Target, the endolytic peptidoglycan transglycosylase RlpA from Ferrimonas aestuarii: MFIGRSKVMKLIELSWVWALLLLGCSHQAPIGYSQQGQALAYDNLWQSWETANGEIFNQGSLTAAHKTLPFGTLVKVTNLDSGTSVIVRINDRGPFDGGQVIMMSLKAYGEIASAKNGETPVRIEVVR

Starting antibody Fv: VH: EVQLVESGGGLVQPGGSLRLSCAASGFTIKDYIIHWVRQAPGKGLEWVAYILPSYSKTDYADSVKGRFTISADTSKNTAYLQMNSLRAEDTAVYYCARSEYSYFPIGSSKLDYWGQGTLVTVSS VL: DIQMTQSPSSLSASVGDRVTITCRASQDIFYFVAWYQQKPGKAPKLLIYSADDLESGVPSRFSGSGSGTDFTLTISSLQPEDFATYYCQQSFSKPLTFGQGTKVEIK

This is the structural model for those sequences.
């Protein structure tokens, strides 16, 4: 029972990876890819530490972490409550401490919400 | 009740070593950042080091890098500061303090509980 | 390193006075400032965090303001127990740094 579910889920995941490779003359997520969930800002603990793509994290840059989107992807993040948005570049993978979909620099997060208020519901959309 | 209790201070000669302990109660240090902050007699506060046990992450002031090591034993709910190659300028009261952390920026921006301090005197 | 410059280094005031202490950061630190009170022989006590948020249990006569590089701690009506040394602290970037302190003395 567990073996059957595990194997099916692994095959589904591999199919999605192969589909991305089939798009992948450019190694890019499809323009228009969309995801909803919670966004948060980086804790300031992370300022000046190396991101997953090897850059130095800076709260003043328009950058973000995402679990799977390719580094360099430009993502429009829209606050679902206010309708305000900001474009960020993916340069990191986390860490995430929950089911959030994106973690943003304070500069970027501040364009759409106050970080003092915790997480914000957003839609993220690949735009380049 | 949240408490932090430092111990292990004393008189030591230059070049010597000491190990400070920060025993925590009322919270689990694994879920927090533990800092060491020192204050030389009659002087201001100087941050020394922190440890984030959940990510095995530490950092140090430049003045102590290579000489001091911060660590934590989560089973004893205690943090430590191993101080080697001590110098006269390391003479201070050493406080441990905690901060929250999360993916919310507010937590890590405050040292909300402090211990009473332990005096380290480095003198020939 | 981010330098935090407090002003003044000391002041004399009477009970009931409004006291203002300023802190300037050497670079933009957003709102990542905390303020501490320290009495002789005691550990520092947190008053204000994130520039303007009052810590639980701290009297409402304490308030903070500012963002970017310029920050202020205000005591609206000084009480006898408020004579102490006050420190600002940035937590925006390592190493964490404190201002040099402001000693508030009875006039």
């Amino acid at each position: 029972m567990f073996i059957g579910r595990s194997k099916v889920m692994k095959l589904i995941e591999l199919s999605w990876v192969w589909a991305l490779l089939l798009l992948g003359c450019s190694h890019q997520a499809p323009i228009g890819y969309s995801q909803q969930g919670q966004a948060l800002a980086y804790d300031n603990l992370w300022q000046s530490w190396e991101t997953a793509n090897g850059e130095i994290f800076n709260q003043g840059s328009l950058t973000a972490a995402h679990k799977t989107l390719p580094f360099g992807t430009l993502v429009k993040v829209t606050n679902l409550d206010s309708g305000t948005s900001v474009i960020v570049r993916i340069n990191d993978r986390g860490p995430f401490d929950g089911g959030q979909v994106i973690m943003m620099s304070l500069k970027a997060y501040g364009e759409i919400a106050s970080a003092k208020n915790g997480e914000t519901p957003v839609r993220i959309e690949v735009v380049r | 009740e949240v408490q932090l209790v430092e111990s292990g201070g004393g008189l030591v000669q230059p070049g010597g070593s000491l190990r400070l302990s920060c025993a925590a109660s009322g919270f689990t240090i694994k879920d927090y950042i533990i800092h060491w902050v020192r204050q030389a007699p009659g002087k201001g506060l100087e941050w020394v080091a922190y440890i984030l046990p959940s990510y095995s992450k530490t950092d140090y002031a430049d003045s102590v890098k290579g000489r001091f090591t911060i660590s934590a034993d989560t089973s004893k709910n205690t943090a430590y500061l191993q101080m080697n190659s001590l110098r006269a300028e390391d003479t201070a009261v050493y406080y441990c303090a905690r901060s929250e952390y999360s993916y919310f920026p507010i937590g890590s921006s405050k040292l909300d509980y402090w211990g009473q301090g332990t005096l380290v005197t480095v003198s020939s | 390193d981010i330098q935090m410059t407090q002003s003044p280094s000391s002041l004399s005031a009477s009970v009931g006075d409004r006291v203002t202490i300023t802190c300037r950061a050497s670079q933009d630190i957003f709102y990542f400032v905390a303020w501490y009170q320290q009495k002789p022989g005691k550990a520092p006590k947190l008053l204000i965090y994130s520039a303007d948020d009052l810590e639980s249990g701290v009297p409402s006569r304490f308030s903070g303001s500012g963002s970017g590089t310029d920050f202020t701690l205000t005591i609206s009506s000084l009480q006898p127990e408020d004579f102490a040394t006050y420190y600002c602290q940035q937590s925006f970037s390592k190493p964490l740094t404190f201002g040099q302190g402001t000693k508030v003395e009875i006039k």

The site centres on target residues L40 to W49, flanked by Q59, P95 to D97, L106 and A115 to E119. Antibody residues carry H: (heavy) or L: (light), target residues have no prefix, and numbering is sequential along each chain. All structures are predicted, and every outcome comes from scoring them rather than from measurement. Each mutant is made from the template, the best design so far.

## Mutant 1

The replacements are H:K57R, H:S108N and L:Y31F. In the starting design, H:K57 lies against W46 and W49, H:S108 hydrogen-bonds to D43, and L:Y31 touches K116.

Computed binding goes down, so the template stays. No reliable pose emerges. Arginine and phenylalanine are conservative choices, but asparagine may not reproduce the serine's bond to D43.

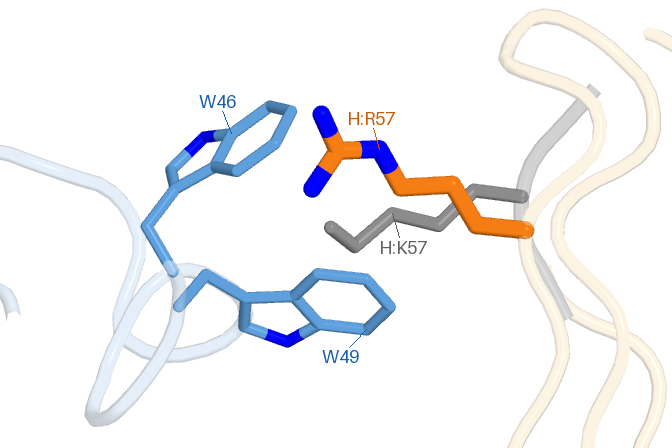
H:K57R beside W46 and W49, with the old side chain gray, the new one orange and the target blue. Throughout, dashed lines are the polar contacts of just the one model drawn; some don't hold up in repeat predictions, and the text doesn't count them.

## Mutant 2

H:L52N, L:F30Y and L:F32L alter three hydrophobic contacts. H:L52 meets L45, both phenylalanines meet L106, and L:F32 also reaches N44.

The mutant is inferior by the score and is dropped. Its placement is uncertain, though added polarity beside two target leucines is a plausible cost.

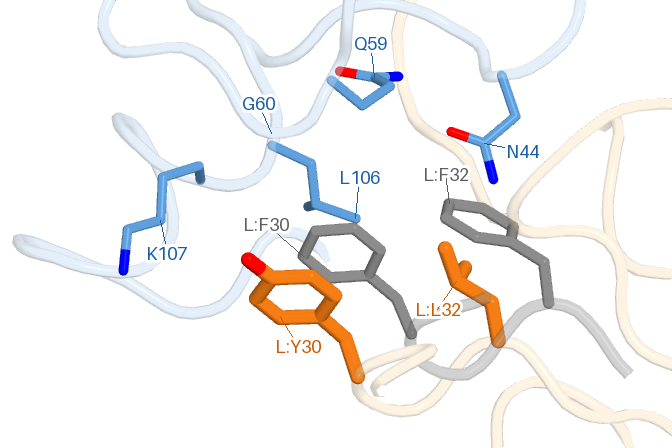
L:F30Y and L:F32L near N44, Q59 and L106.

## Mutant 3

This mutant combines H:Y103W, H:S108R and L:D52W. H:Y103 rests on L40, M103 and P95 to D97, hydrogen-bonding to that loop's backbone. H:S108 bonds to D43, and L:D52 forms a salt bridge with K116.

The set is predicted to diminish binding and is not kept. The model cannot place it confidently. Three polar partners give way to bulkier side chains, and any could be responsible.

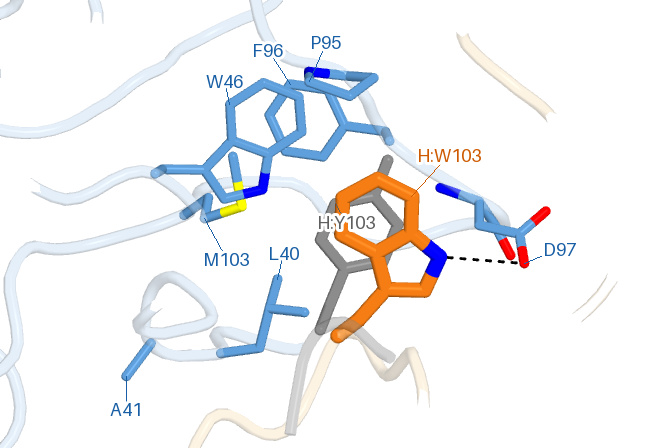
H:Y103W with L40, P95, F96, D97 and M103.

## Mutant 4

L:Y31F and L:D53E both concern K116, which the tyrosine touches and the aspartate holds in a salt bridge.

The modelled interface improves, making this the template. L:F31 now reaches L106 and A115 as well as K116, while L:E53 only grazes the lysine. Better nonpolar packing may outweigh the lost bridge. Evidently L:Y31F need not have been the problem in mutant 1.

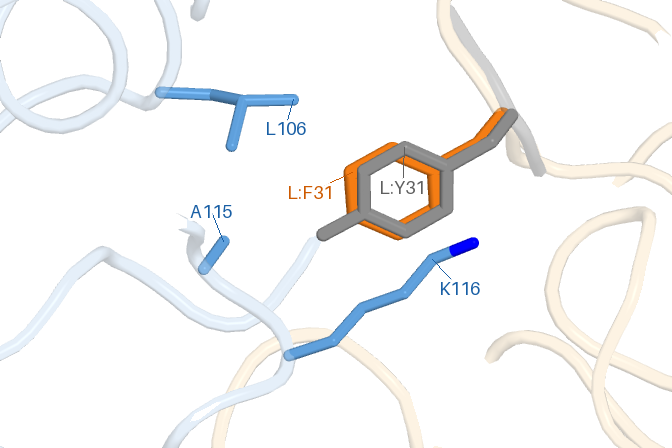
L:Y31F beside L106, A115 and K116.

## Mutant 5

Next come H:Y50E, H:S108F and L:D52Q. H:Y50 leans on L45, H:S108 bonds to D43 and the L45 backbone, and L:D52 pairs with K116.

The modelled interface deteriorates, and mutant 4 remains the template. Without a trustworthy pose, the reasons are chemical guesses: glutamate suits a leucine poorly, phenylalanine lacks a hydroxyl, and glutamine cannot form a salt bridge.

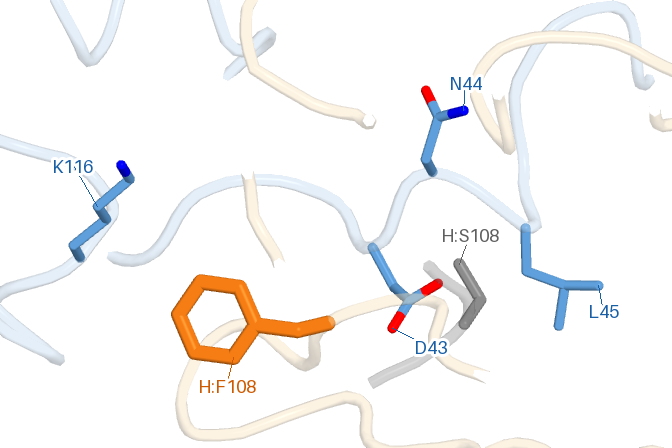
H:S108F overlaid on the template's pose, near D43, N44 and L45.

## Mutant 6

L:F30Y is paired with L:F92L. L:F30 contacts L106, while L:F92 covers Q47 and Q59 and bonds to N44 through its backbone.

The pair is predicted to diminish binding and is discarded. The pose is unresolved. Leucine may cover the glutamines less well than a flat ring, although L:F30Y is also shared with mutant 2.

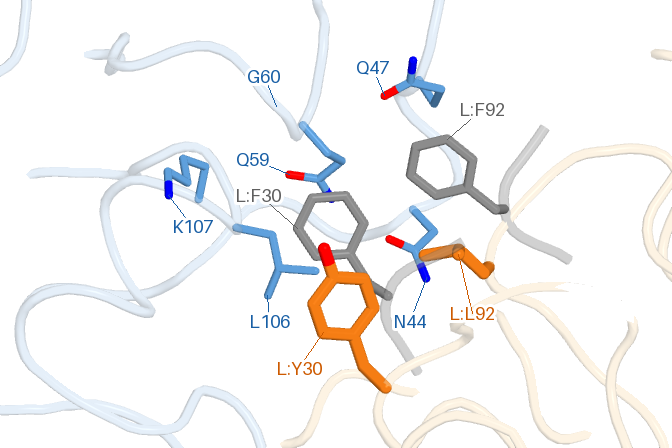
L:F92L and L:F30Y among Q47, Q59 and L106.

## Mutant 7

The replacements are H:F104T, H:S108P and L:K94L. H:F104 spans L40, A41, Y109, A115 and G118. H:S108 engages D43 and L45, and L:K94 just brushes W49.

Computed binding goes down sharply, leaving the template unchanged. No dependable complex is predicted. Threonine probably cannot fill the ring's place, and proline removes the serine hydroxyl while constraining CDR-H3.

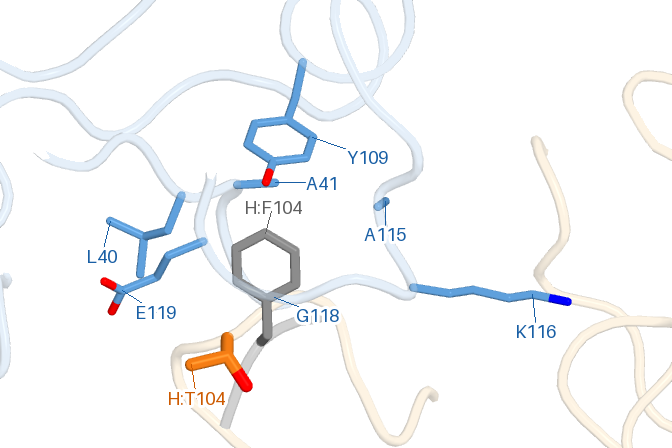
H:F104T with L40, A41, Y109, A115 and G118.

## Mutant 8

H:K57R, H:F104Y and L:F32T are made together. H:K57 lies on W49, H:F104 on the patch around L40 and A115, and L:F32 on N44 and L106.

This mutant is superior by the score and becomes the template. H:R57 stays on W49, H:Y104 shifts toward G118 and hydrogen-bonds to E119, and L:T32 hydrogen-bonds to N44. L:F30 gains K107, while L:F92 loses its backbone bond to N44. The new hydroxyls may help by finding polar partners, but no replacement is isolated.

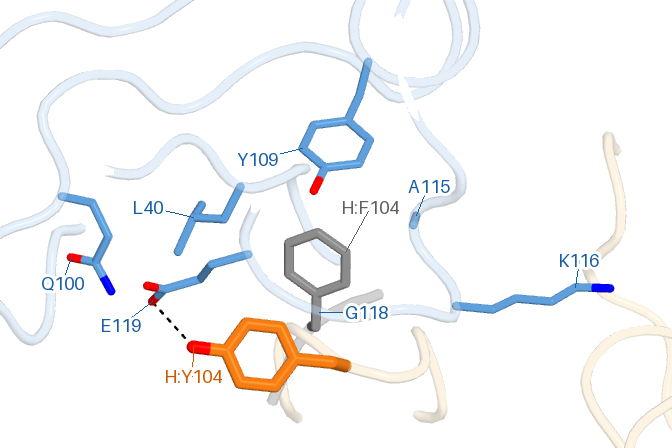
H:F104Y near L40, G118 and E119.

## Mutant 9

This set is H:Y55G, L:E53Q and L:F92Y. In the template, H:Y55 touches G4 and R5, L:E53 grazes K116, and L:F92 covers Q47 and Q59.

Computed binding goes up, and all three carry forward. H:G55 has no consistent contact, and the other two keep their predecessors' partners. L:S93 gains Q47, and a backbone bond to D43 appears at H:G107 as one disappears at H:S102. These contacts do not clearly explain the gain.

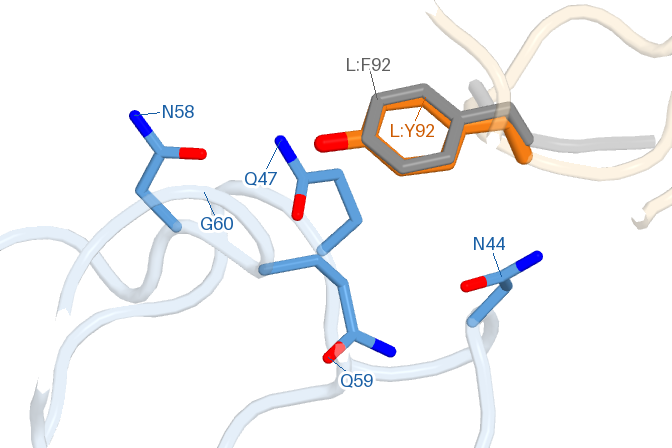
L:F92Y beside N44, Q47 and Q59.

## Mutant 10

H:S108G and L:Y92T shrink two side chains. The serine bonds to D43 through both side chain and backbone, and the tyrosine lies over Q47 and Q59.

The modelled interface deteriorates, so mutant 9 is retained. H:G108 has no lasting contact, and L:T92 hardly reaches N44 and Q47. Neighbouring packing at L:T32 and L:S93 is lost too. A new bond from H:R57 to the L45 backbone apparently cannot compensate.

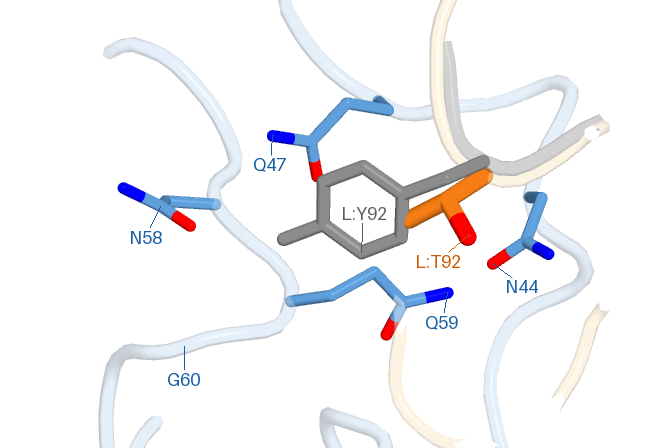
L:Y92T with N44, Q47 and Q59.

## Mutant 11

Here the replacements are H:Y104S, L:T32R and L:K94N. H:Y104 contacts G118 and E119, L:T32 bonds to N44, and L:K94 skims L45.

The result is far inferior by the score and is set aside, with no convincing pose. As in mutant 7, H:104 loses its ring, and arginine may also crowd N44.

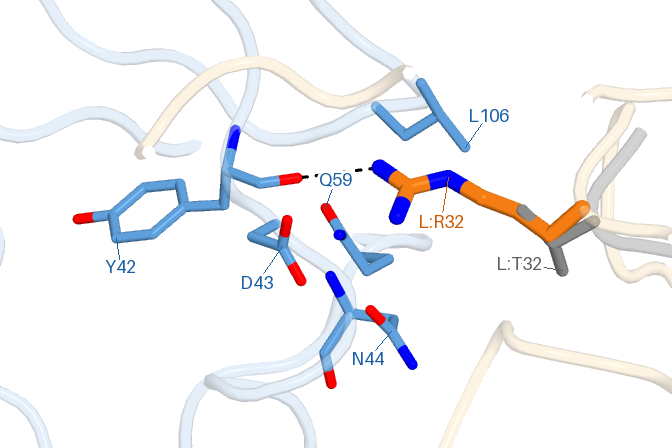
L:T32R near D43, N44 and L106.

## Mutant 12

H:R57M and L:S93L replace an arginine resting on W49 and a serine touching Q47.

They are predicted to diminish binding greatly, and neither is kept. The binding mode is uncertain. Methionine would forfeit any cation–π attraction to the tryptophan, and leucine may be too bulky beside Q47.

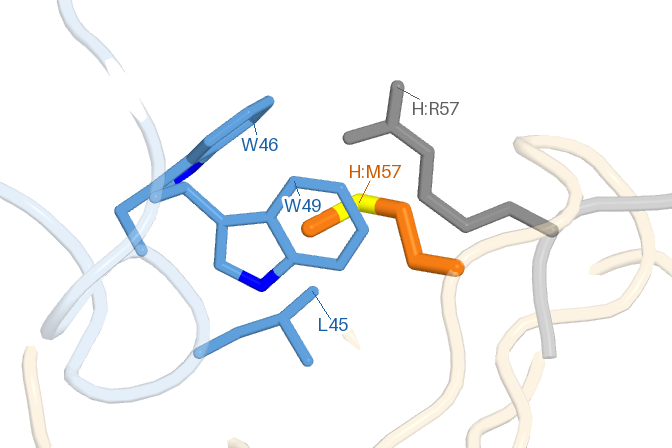
H:R57M beside L45, W46 and W49.

## Mutant 13

H:P105Y, L:S91H and L:K94W each introduce an aromatic ring. H:P105 touches A115, L:S91 bonds to N44 through its backbone, and L:K94 has little contact with L45.

The combination is predicted to boost binding and becomes the template. H:Y105 packs against A41, D43, L106 and A115 and forms a backbone-to-backbone bond with A41, plausibly using the amide hydrogen that proline lacks. L:H91 keeps the N44 bond. L:W94 takes up L45 as H:Y50 and H:L52 leave it. H:S102 and H:Y103 gain backbone bonds to W46, and H:Y104 reaches L40, though H:Y103 loses its packing on D97.

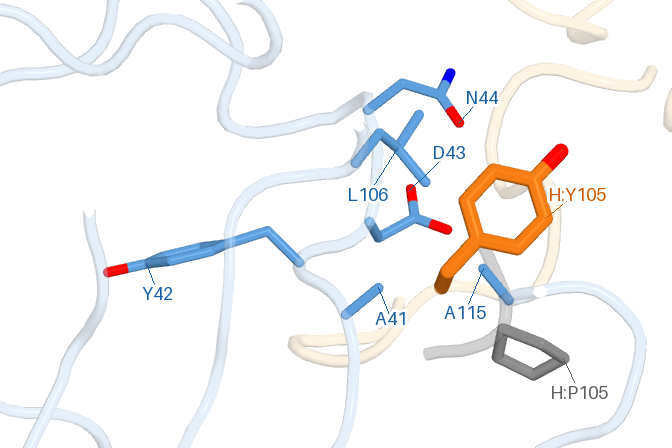
H:P105Y near A41, D43, L106 and A115, with the previous binder overlaid on the new pose.

## Mutant 14

Two reversions, H:Y105P and L:H91S, accompany H:S108I. H:Y105 bonds to A41 and packs around it, L:H91 bonds to N44, and H:S108 to D43.

Computed binding goes down steeply, so the template stands. L:S91 preserves the N44 bond, but H:P105 and H:I108 only graze the target. Backbone bonds from H:S102 and H:Y103 to W46 and from H:I106 to D43 vanish, suggesting that CDR-H3 loosens as a whole.

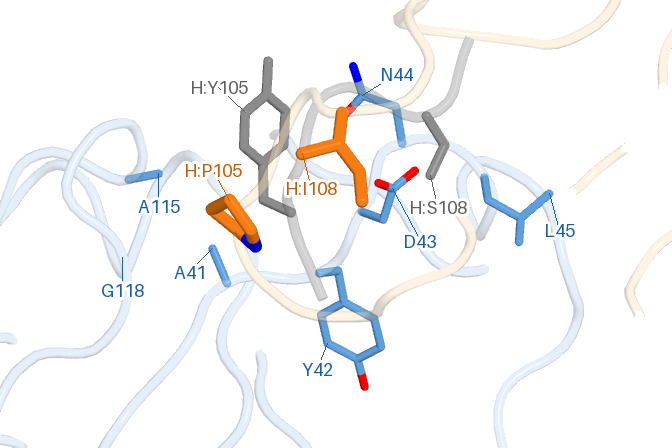
H:Y105P and H:S108I with A41, D43 and A115.

## Mutant 15

The replacements are H:L52F, H:Y105D and L:Y92F. H:L52 touches W49, H:Y105 sits among A41, D43, L106 and A115, and L:Y92 covers Q47 and Q59.

The modelled interface deteriorates markedly, and the mutant is dropped. H:F52 adds L45 and L:F92 keeps both glutamines, but H:D105 scarcely meets D43. CDR-H3 again loses backbone bonds to W46 and D43, despite a new bond from H:Y104 to D97. Lost ring packing and repulsion from D43 are likely causes.

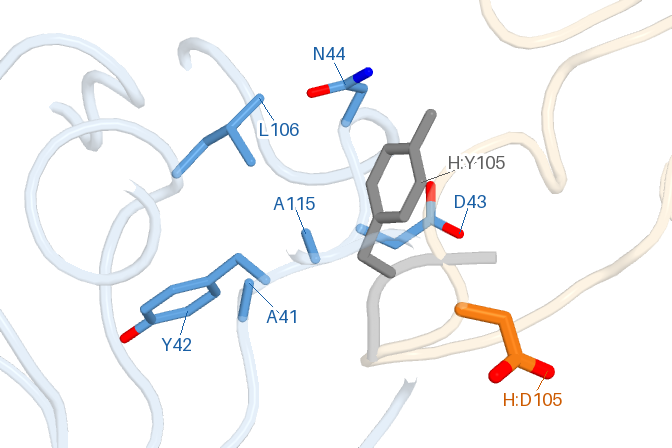
H:Y105D beside A41, D43, L106 and A115.

## Mutant 16

H:S102W joins L:F31Y and L:D52Q. H:S102 bonds to W46 through its backbone, L:F31 touches K116, and L:D52 is salt-bridged to that lysine.

This mutant is far inferior by the score and is not adopted. No pose is credible. Tryptophan may distort CDR-H3, and the K116 salt bridge is again removed.

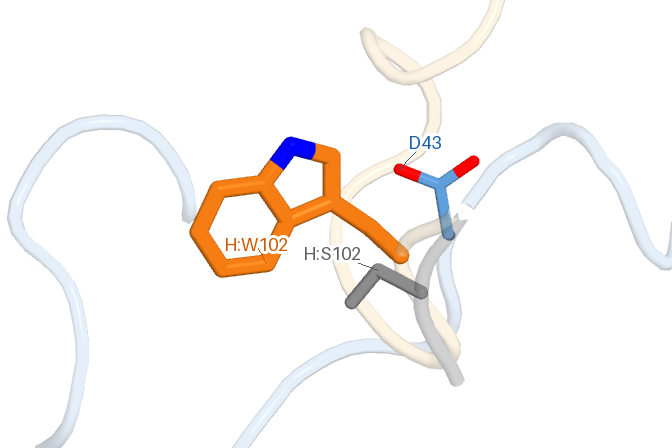
H:S102W overlaid on the template's pose, near D43.

## What the predictions favor

Mutant 13 is the best design, with a confidently modelled interface and computed binding far above the start: VH: EVQLVESGGGLVQPGGSLRLSCAASGFTIKDYIIHWVRQAPGKGLEWVAYILPSGSRTDYADSVKGRFTISADTSKNTAYLQMNSLRAEDTAVYYCARSEYSYYYIGSSKLDYWGQGTLVTVSS VL: DIQMTQSPSSLSASVGDRVTITCRASQDIFFTVAWYQQKPGKAPKLLIYSADQLESGVPSRFSGSGSGTDFTLTISSLQPEDFATYYCQQHYSWPLTFGQGTKVEIK

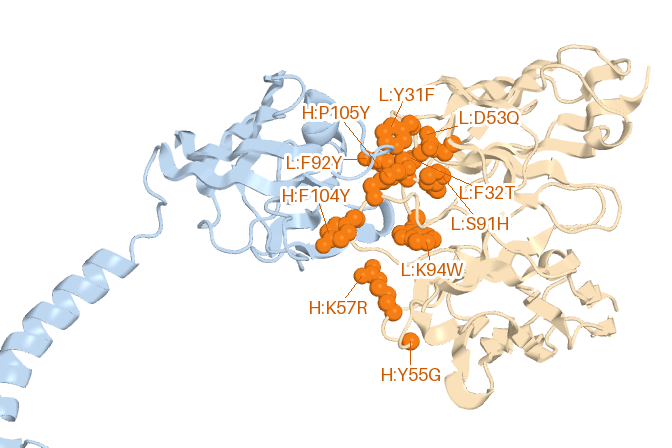
The final complex, with the target pale blue, the binder pale orange and side chains that differ from the start as orange spheres.

The predictions favor a CDR-H3 whose backbone hydrogen-bonds along A41, D43 and W46, with aromatic rings at H:103, H:104 and H:105 and serine at H:108 facing D43. Around it they favor a cation at H:57 on W49, phenylalanine at L:30 by L106, and a ring at L:92 over Q47 and Q59. Tryptophan at L:94 suits L45, while K116 is met by phenylalanine at L:31 and aspartate at L:52. The salt bridge at L:53 and the rings at H:55 and L:32 appear dispensable.

Avoid small side chains at H:104, an acid at H:105, bulk at H:102 or L:93, and loss of the charge at L:52. Every mutant replacing H:S108 scores worse. Since replacements always come in groups, these preferences remain inferences about individual positions.